# Editing a nanobody against a Spo0A C-terminal domain protein

Target, a sporulation initiation factor Spo0A C-terminal domain-containing protein from Eubacteriales: MSYECDYDTRIESIVANQLISIGVPPHLKGFIYLRDAIILMAHNHELFANATTRLYHVIAHHYAINASMVERSMRNAIRITFERSPSPVKAELFSTLLDPGRDRPTNAMFIATVAQQARYGL

Starting nanobody: QVQLVESGGGSVQAGGSLRLSCAASGYTRSLYLIGWFRQAPGKEREGVAALKPLYGLYYYADSVKGRFTVSLDNAKNTVYLQMNSLKPEDTALYYCAATLEYSLGPLNPSSYDYWGQGTQVTVSA

In silico complex, binder last:
């Protein structure tokens, strides 16, 4: 009996591929937490929009860690990503979203941007 | 080590209902994926229903959509399969399965690392 991919499985694959294309290093803990946060927001936009602290707590509970570790891990992964050479996807998604003088998005901006793009790919 | 113990199987007439339980233990973080499979005599094991607790996402085989509901009681670490409007073709040995690892195939047996011993469901015409 073969298994068939459904809607929710496709969004998970899309999100992981987008993070890799943006240049988020997959070996970082922040990659895992960003993936989970983006999937959560893509499926539950109303619940998580403008509520990034709620994302930290849900993810922290799942992994049995504290929310500050989730937040810091995400922030570190974004920092490393944006300190690296430009990628076409990174430039396309973020070049016009950053305020003058900022070199990287916040966790909230990054998560919301990628979640919106993942929903378009559905 | 993750351990899964199913219960709640039995015999019921067509149109009836049963509720299967799967008590899960032996892990310190939440399960990534937990689900139900079934195997009738002479057939391959097939996915029935599954849940990714973190995302609150539920997956059902087409043959059971609208009739079966999977749910999780976090306080008891117990996963349920509510089976309504049962048909003779639902007769099978039902297995609980789980994994801690990221996986894309919630109804694919190869996505699961841990398996219970199974509980029999028999639906008579």
């Amino acid at each position: 009996m073969s298994y068939e991919c459904d809607y929710d499985t496709r969004i998970e694959s899309i999100v992981a591929n987008q993070l890799i294309s943006i240049g988020v290093p997959p070996h970082l803990k922040g990659f895992i937490y960003l993936r989970d946060a983006i999937i959560l927001m893509a499926h539950n936009h109303e619940l998580f929009a403008n509520a990034t602290t709620r994302l930290y707590h849900v993810i922290a509970h799942h992994y049995a860690i504290n929310a500050s570790m989730v937040e810091r891990s995400m922030r570190n992964a974004i920092r490393i990503t944006f300190e690296r050479s430009p990628s076409p996807v990174k430039a396309e998604l973020f070049s016009t979203l950053l305020d003058p003088g900022r070199d990287r998005p916040t966790n909230a901006m990054f998560i919301a941007t990628v979640a919106q793009q993942a929903r378009y790919g559905l | 080590q993750v351990q899964l113990v199913e219960s709640g199987g039995g015999s019921v007439q067509a149109g009836g209902s049963l509720r299967l339980s799967c008590a899960a233990s032996g892990y310190t973080r939440s399960l990534y994926l937990i689900g139900w499979f079934r195997q009738a005599p002479g057939k391959e094991r097939e996915g029935v229903a599954a849940l990714k607790p973190l995302y609150g996402l539920y997956y059902y085989a087409d043959s059971v959509k609208g009739r079966f509901t999977v749910s999780l009681d976090n306080a008891k670490n117990t996963v349920y399969l509510q089976m309504n409007s049962l048909k003779p073709e639902d007769t099978a040995l039902y297995y609980c399965a789980a994994t801690l690892e990221y996986s894309l195939g919630p109804l694919n047996p190869s996505s699961y690392d841990y398996w219970g011993q199974g509980t029999q469901v028999t639906v008579s015409a």

Numbering is sequential along each chain, not by an antibody scheme. All structures and outcomes here are model predictions, not experimental results.

The site combines helices with an acidic loop near the target's N-terminus. Initially, the binder's CDR1 meets target His62 and Tyr63, CDR2 stretches across target Asp8, Glu12, Asp36, Ile39, Leu40, His43 and His62, and CDR3 touches target Arg35.

All edits are to the binder. Each design is made from, and compared with, the running best, initially the starting nanobody.

## Design 1

Problem: Is changing tyrosine 55 to serine and leucine 57 to proline likely to strengthen binding?

Solution: No, it probably weakens it greatly, and no reliable pose emerges. In CDR2, Tyr55 hydrogen-bonds to target Asp36 and lies against Glu12, Ile39 and Leu40, while Leu57 touches target Asp8 and His43. Serine has little reach and proline constrains the backbone, so either could be responsible.

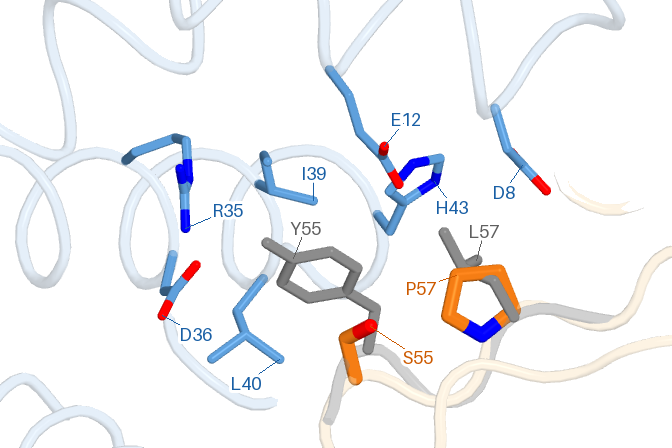
Tyrosine 55 to serine and leucine 57 to proline, overlaid on the earlier pose near target Asp36 and His43, with old side chains gray, new ones orange and target residues blue. Here and below, any dashes link polar atoms that lie close in one sampled model; the text follows the consensus of the predictions, so the two can differ.

## Design 2

Problem: Evaluate the effect on predicted affinity of arginine 29 to tyrosine and leucine 54 to histidine.

Solution: Predicted affinity falls sharply, and the binder's placement becomes uncertain. Arg29 in CDR1 rests on target Tyr63, and Leu54 in CDR2 sits among target Asp36, Leu40 and His62. A polar ring may fit leucine's space poorly, though neither edit is tested alone.

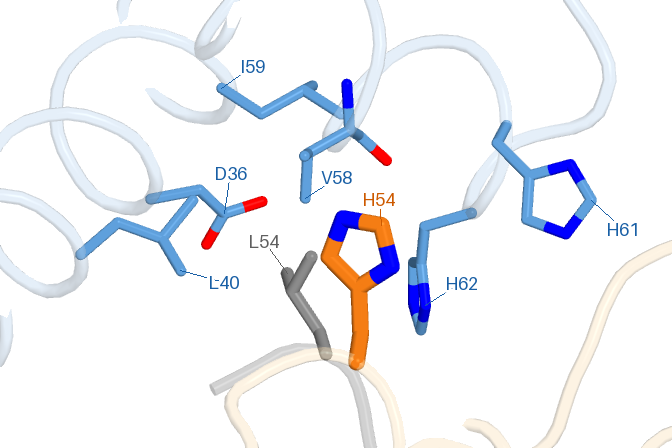
Leucine 54 to histidine, overlaid on the earlier pose near target Asp36, Leu40 and His62.

## Design 3

Problem: Do tyrosine 102 to phenylalanine and asparagine 108 to arginine improve predicted binding?

Solution: Yes, and this becomes the running best. Both edits are in CDR3. Phe102 keeps tyrosine's contact with target Arg35 and adds Glu12, suggesting the hydroxyl is dispensable. Position 108 has no lasting contact before or after. The pose shifts, bringing binder Leu104 against target Glu12 and Ser13.

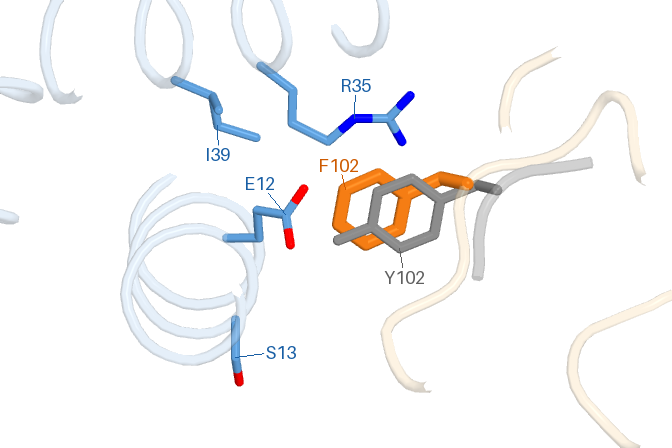
Tyrosine 102 to phenylalanine, near target Glu12 and Arg35.

## Design 4

Problem: Do arginine 29 to leucine and phenylalanine 102 to aspartate improve or worsen predicted binding?

Solution: They worsen it greatly, leaving no dependable pose. Arg29 had touched target Tyr63, and Phe102 target Glu12 and Arg35. Aspartate might pair with Arg35, but it gives up the ring and brings negative charge near Glu12, a plausible cost.

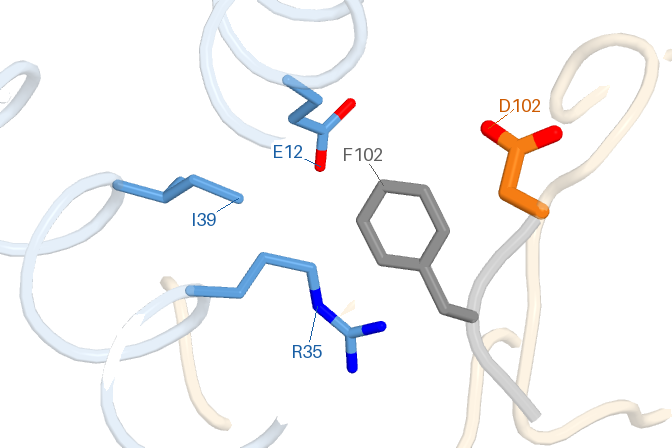
Phenylalanine 102 to aspartate, overlaid on the earlier pose near target Glu12 and Arg35.

## Design 5

Problem: Would you expect leucine 54 to isoleucine and phenylalanine 102 to aspartate to destabilise the complex?

Solution: Yes, it is likely much less stable, with no clear pose. Isoleucine branches closer to the backbone and may not match leucine's fit against target Asp36 and His62. However, Asp102 recurs from the previous design and could account for both losses.

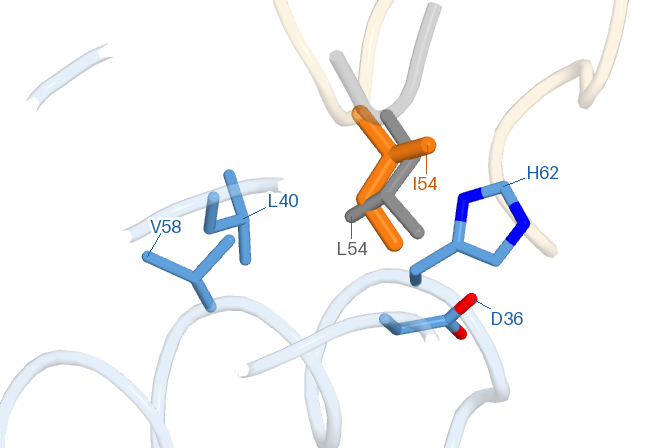
Leucine 54 to isoleucine, near target Asp36 and His62.

## Design 6

Problem: Do tyrosine 55 to histidine and glycine 56 to threonine weaken or strengthen the binder's modelled grip?

Solution: They weaken it greatly, and the modelled pose is unreliable. Histidine may be too short to reach target Asp36 while covering Ile39 and Leu40. Gly56 has no regular target contact, but may allow a CDR2 turn that threonine resists.

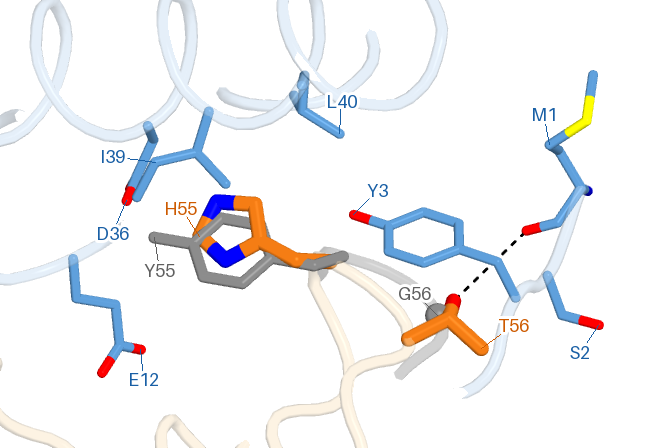
Tyrosine 55 to histidine and glycine 56 to threonine, near target Asp36, Ile39 and Leu40.

## Design 7

Problem: Is changing serine 30 to glycine and leucine 107 to glycine likely to strengthen binding?

Solution: Yes, likely by a large margin, making this the running best. Gly30 in CDR1 loses serine's packing against target His62 but keeps the hydrogen bond between their backbones. Neither residue at CDR3 position 107 holds a contact. The pose shifts and binder Leu54 gains target Val58. Extra flexibility may help the loops settle, but the contacts hardly explain so large a gain.

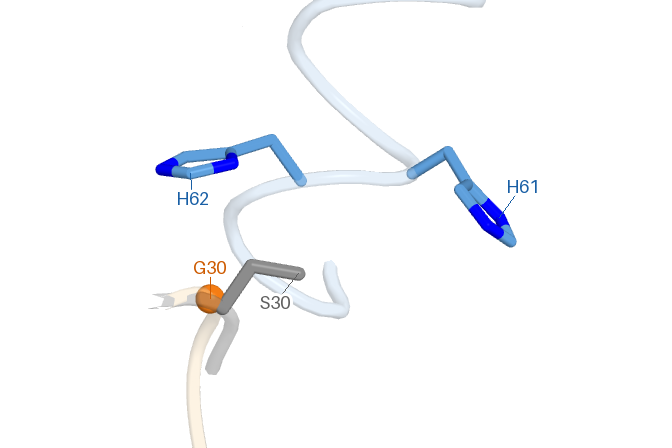
Serine 30 to glycine, near target His61 and His62.

## Design 8

Problem: Evaluate the effect on predicted affinity of glycine 30 to asparagine and leucine 104 to tyrosine.

Solution: Predicted affinity decreases. Asn30 keeps the backbone bond to target His62, packs against it and adds a hydrogen bond to the target's His61 backbone. Tyr104 touches target Glu12 and Ser13, just as leucine does. These contacts leave the loss unexplained.

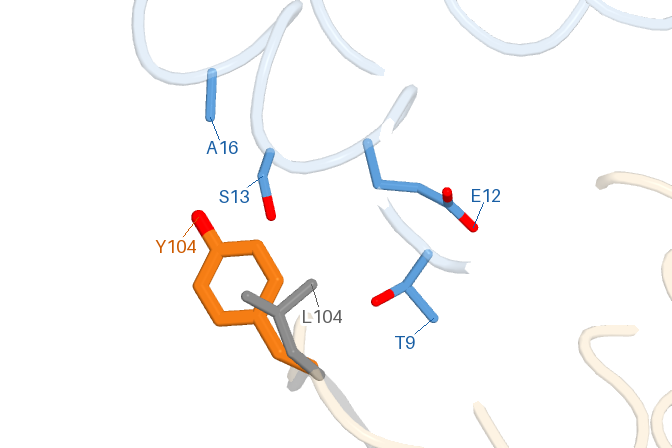
Leucine 104 to tyrosine, near target Glu12 and Ser13.

## Design 9

Problem: Do tyrosine 55 to isoleucine and tyrosine 59 to asparagine improve predicted binding?

Solution: No, they make it far worse, with no trustworthy pose. Isoleucine is hydrophobic but cannot hydrogen-bond to target Asp36. Tyr59 in CDR2 only grazes target Asp8 at this stage, so position 55 is the likelier cause.

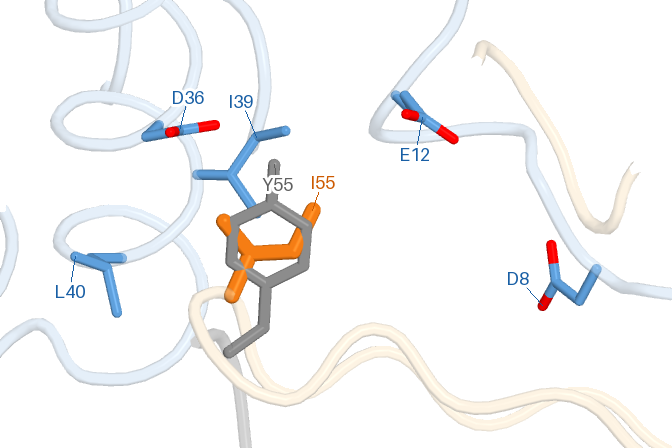
Tyrosine 55 to isoleucine, near target Asp36, Ile39 and Leu40.

## Design 10

Problem: Do arginine 29 to glutamine and isoleucine 34 to leucine improve or worsen predicted binding?

Solution: They improve it, and both CDR1 edits join the running best. Gln29 rests on target Tyr63 as arginine did, so that contact apparently needs no charge. Position 34 stays out of steady contact. Binder Leu104 gains a backbone hydrogen bond with target Thr9, which cannot be credited to either edit alone.

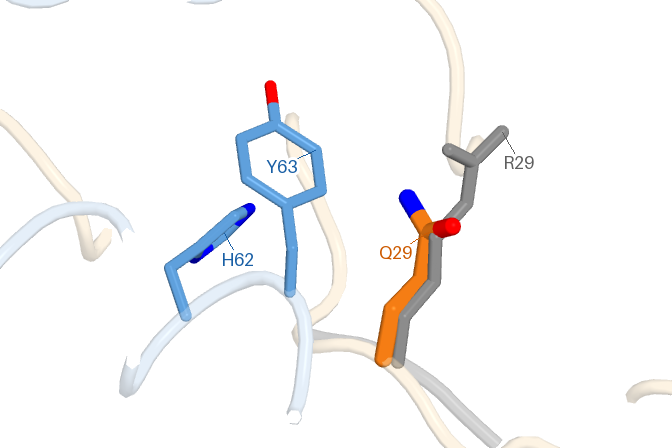
Arginine 29 to glutamine, near target His62 and Tyr63.

## Design 11

Problem: Would you expect tyrosine 59 to asparagine and phenylalanine 102 to arginine to destabilise the complex?

Solution: Yes, likely severely. In the running best, Tyr59 now lies against target Tyr7 and Thr9 and hydrogen-bonds to Glu12. Asn59 instead touches target Cys5 and bonds to Asp8. Arg102 trades packing on target Glu12, Ala16 and Arg35 for probable repulsion from Arg35. The pose shifts, and binder Leu104 loses its bond to target Thr9.

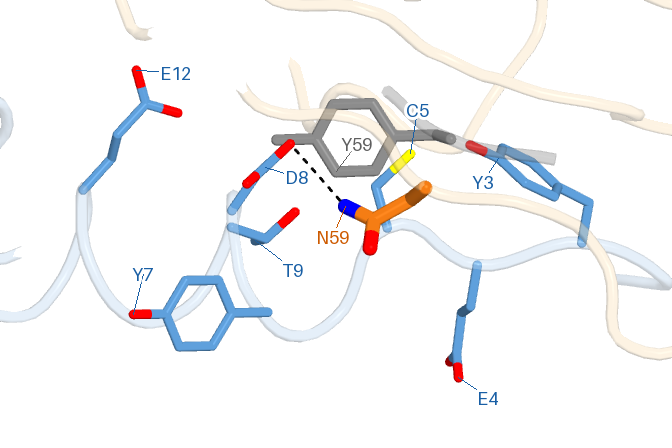
Tyrosine 59 to asparagine, near target Cys5, Tyr7, Asp8, Thr9 and Glu12.

## Design 12

Problem: Do tyrosine 32 to histidine and glycine 107 to arginine weaken or strengthen the modelled grip?

Solution: They strengthen it in the prediction, giving a new running best. Gly107 only brushes target Tyr3, whereas Arg107 lies along target Glu4, Asp6 and Tyr7, with a salt bridge to Glu4 and a backbone hydrogen bond with Asp6. Position 32 in CDR1 skims target His62 either way, so arginine meeting the acidic loop is the likelier explanation. Binder Phe102 also gains target Ile39, while binder Lys65 loses its salt bridge to target Asp6.

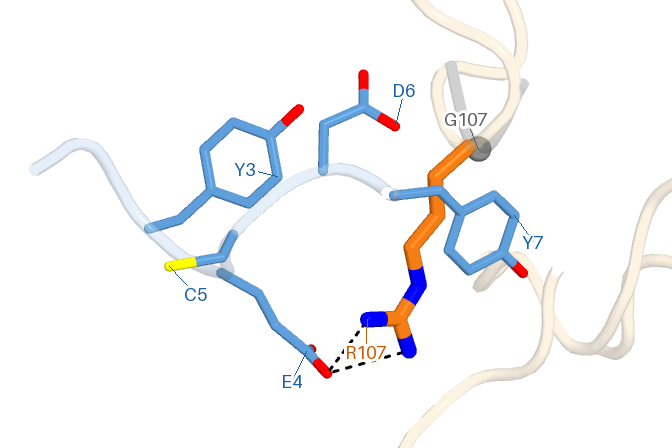
Glycine 107 to arginine, near target Glu4, Asp6 and Tyr7.

## Design 13

Problem: Is changing leucine 54 to isoleucine and tyrosine 55 to lysine likely to strengthen binding?

Solution: No, it probably weakens it greatly, and no convincing pose remains. Lysine could pair with target Asp36, but lacks a ring to cover Ile39 and Leu40. Isoleucine may also disturb leucine's fit against target Asp36, Val58 and His62.

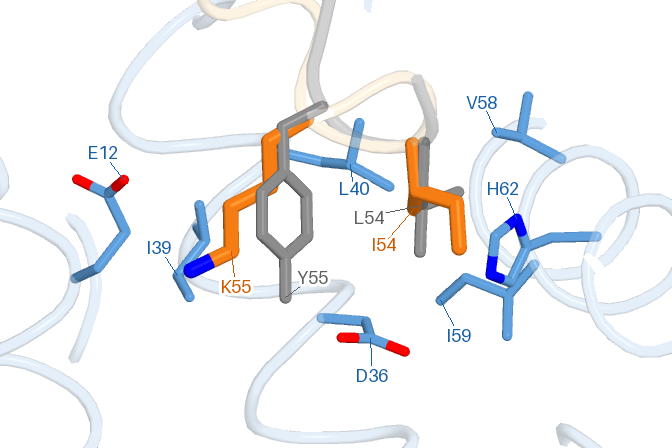
Leucine 54 to isoleucine and tyrosine 55 to lysine, overlaid on the earlier pose near target Asp36, Ile39, Leu40 and Val58.

## Design 14

Problem: Evaluate the effect on predicted affinity of leucine 31 to isoleucine and tyrosine 59 to leucine.

Solution: Predicted affinity drops steeply. Position 31 in CDR1 remains marginal to target His62. Leu59 touches target Asp8, giving up tyrosine's contacts with Tyr7, Thr9 and Glu12. As the pose shifts, binder framework residues Val48 and Ala49 lose their backbone hydrogen bonds with target Tyr7, suggesting Tyr59 helps hold that loop.

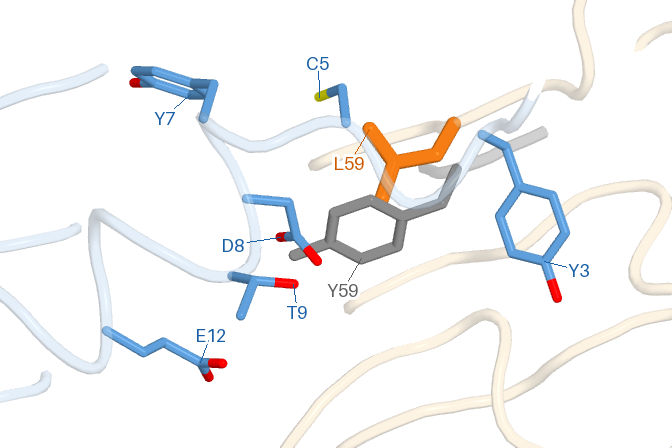
Tyrosine 59 to leucine, near target Tyr7, Asp8, Thr9 and Glu12.

## Design 15

Problem: Do tyrosine 59 to phenylalanine and proline 106 to arginine improve predicted binding?

Solution: No, they make it worse. Phe59 lacks the hydroxyl that bonds to target Glu12 and merely grazes Asp8. In CDR3, Arg106 gains a salt bridge to target Asp6 but loses proline's packing on Tyr7 and Thr9. The pose shifts and the framework bonds to target Tyr7 disappear again. The new charge pair apparently cannot compensate.

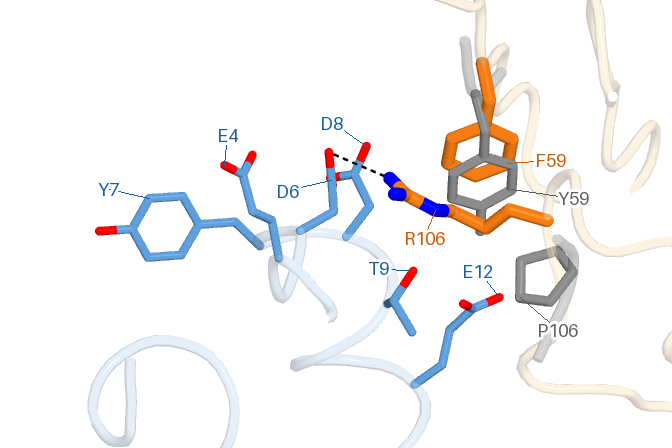
Tyrosine 59 to phenylalanine and proline 106 to arginine, near target Asp6, Tyr7, Thr9 and Glu12.

## Design 16

Problem: Do threonine 28 to isoleucine and tyrosine 55 to phenylalanine improve or worsen predicted binding?

Solution: They worsen it greatly. Phe55 still packs against target Asp36, Ile39 and Leu40, but loses the hydrogen bond to Asp36. Ile28 in CDR1 gives up only a faint touch on target Ala64. The pose shifts, costing CDR1 contacts with target His62 and Tyr63. The missing hydroxyl is the main suspect, though it is not isolated.

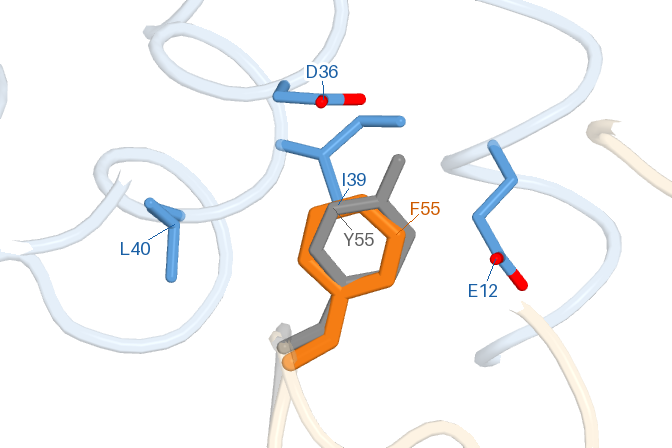
Tyrosine 55 to phenylalanine, near target Asp36, Ile39 and Leu40.

## Design 17

Problem: Would you expect leucine 54 to glutamine and leucine 104 to glutamate to destabilise the complex?

Solution: Yes, it is likely far less stable. Gln54 hydrogen-bonds to target His62 but leaves Asp36 and Val58. Glu104 loses leucine's contacts with target Thr9, Glu12 and Ser13, perhaps repelled by Glu12. The pose shifts, and binder Tyr59 loses its bond to target Glu12. Both edits remove hydrophobic packing, so either may matter.

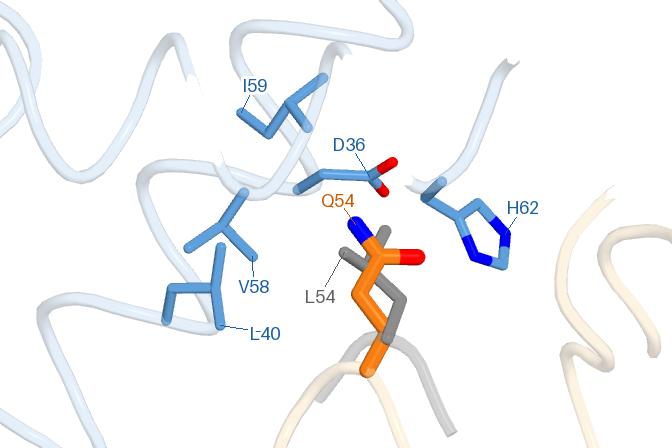
Leucine 54 to glutamine, near target Asp36, Val58 and His62.

## Design 18

Problem: Do glycine 30 to proline and arginine 108 to glycine weaken or strengthen the modelled grip?

Solution: They weaken it greatly in the prediction. Pro30 touches target His62 but loses glycine's backbone hydrogen bonding, consistent with proline having no amide hydrogen. Arg108, which by now forms a salt bridge with target Asp6, gives way to a glycine without steady contact. The pose shifts, and binder Gln29 leaves target Tyr63.

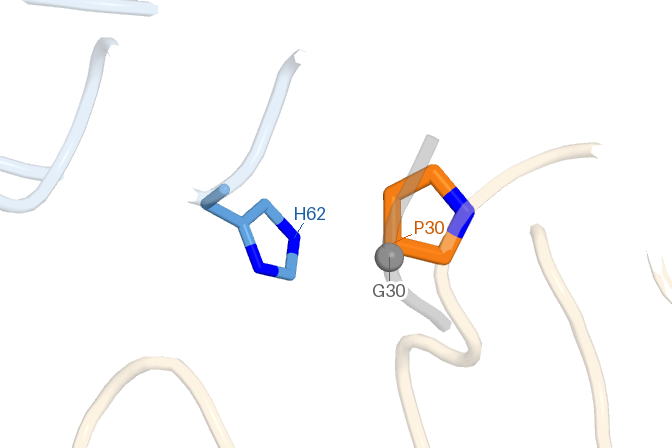
Glycine 30 to proline, near target His62.

## What this target favors

Design 12 is the overall best, predicted to bind far better than the start, with a confidently modelled interface. It carries forward Gln29, Gly30, His32, Leu34, Phe102, Arg107 and Arg108.

Final sequence: QVQLVESGGGSVQAGGSLRLSCAASGYTQGLHLLGWFRQAPGKEREGVAALKPLYGLYYYADSVKGRFTVSLDNAKNTVYLQMNSLKPEDTALYYCAATLEFSLGPRRPSSYDYWGQGTQVTVSA

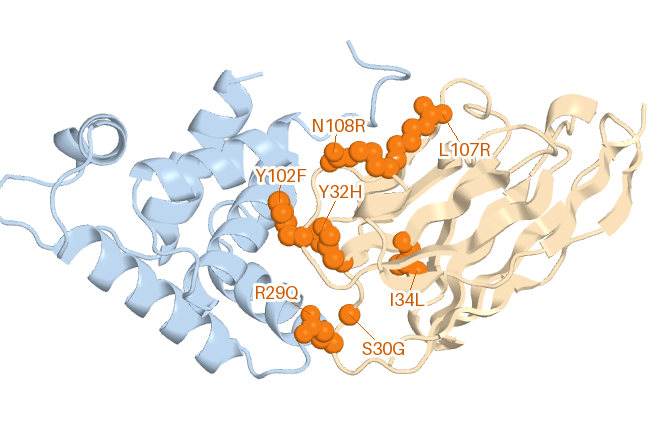
The whole final complex, with the target pale blue, the binder pale orange and side chains differing from the start as orange spheres.

Because edits come in pairs, single-position preferences are inferences. In CDR2, the predictions favor Leu54 against target Val58 and His62, and tyrosines that both pack and hydrogen-bond: Tyr55 to target Asp36 and Tyr59 to target Glu12. Every design replacing one of these fares worse. Binder Lys52 adds a salt bridge to target Glu12.

In CDR1, they favor glycine at 30, its backbone bonded to target His62, with Gln29 resting on target Tyr63.

In CDR3, they favor uncharged packing from Phe102 on target Ala16, Arg35 and Ile39, Leu104 on target Glu12 and Ser13, and Pro106 on target Tyr7 and Thr9. Arginines at 107 and 108 suit target Glu4 and Asp6, while the binder's framework bonds to target Tyr7.

The predictions argue against charge at 102, an acid at 104, proline at 30, losing the hydroxyl at 55 or 59, and trading established packing for a new polar contact.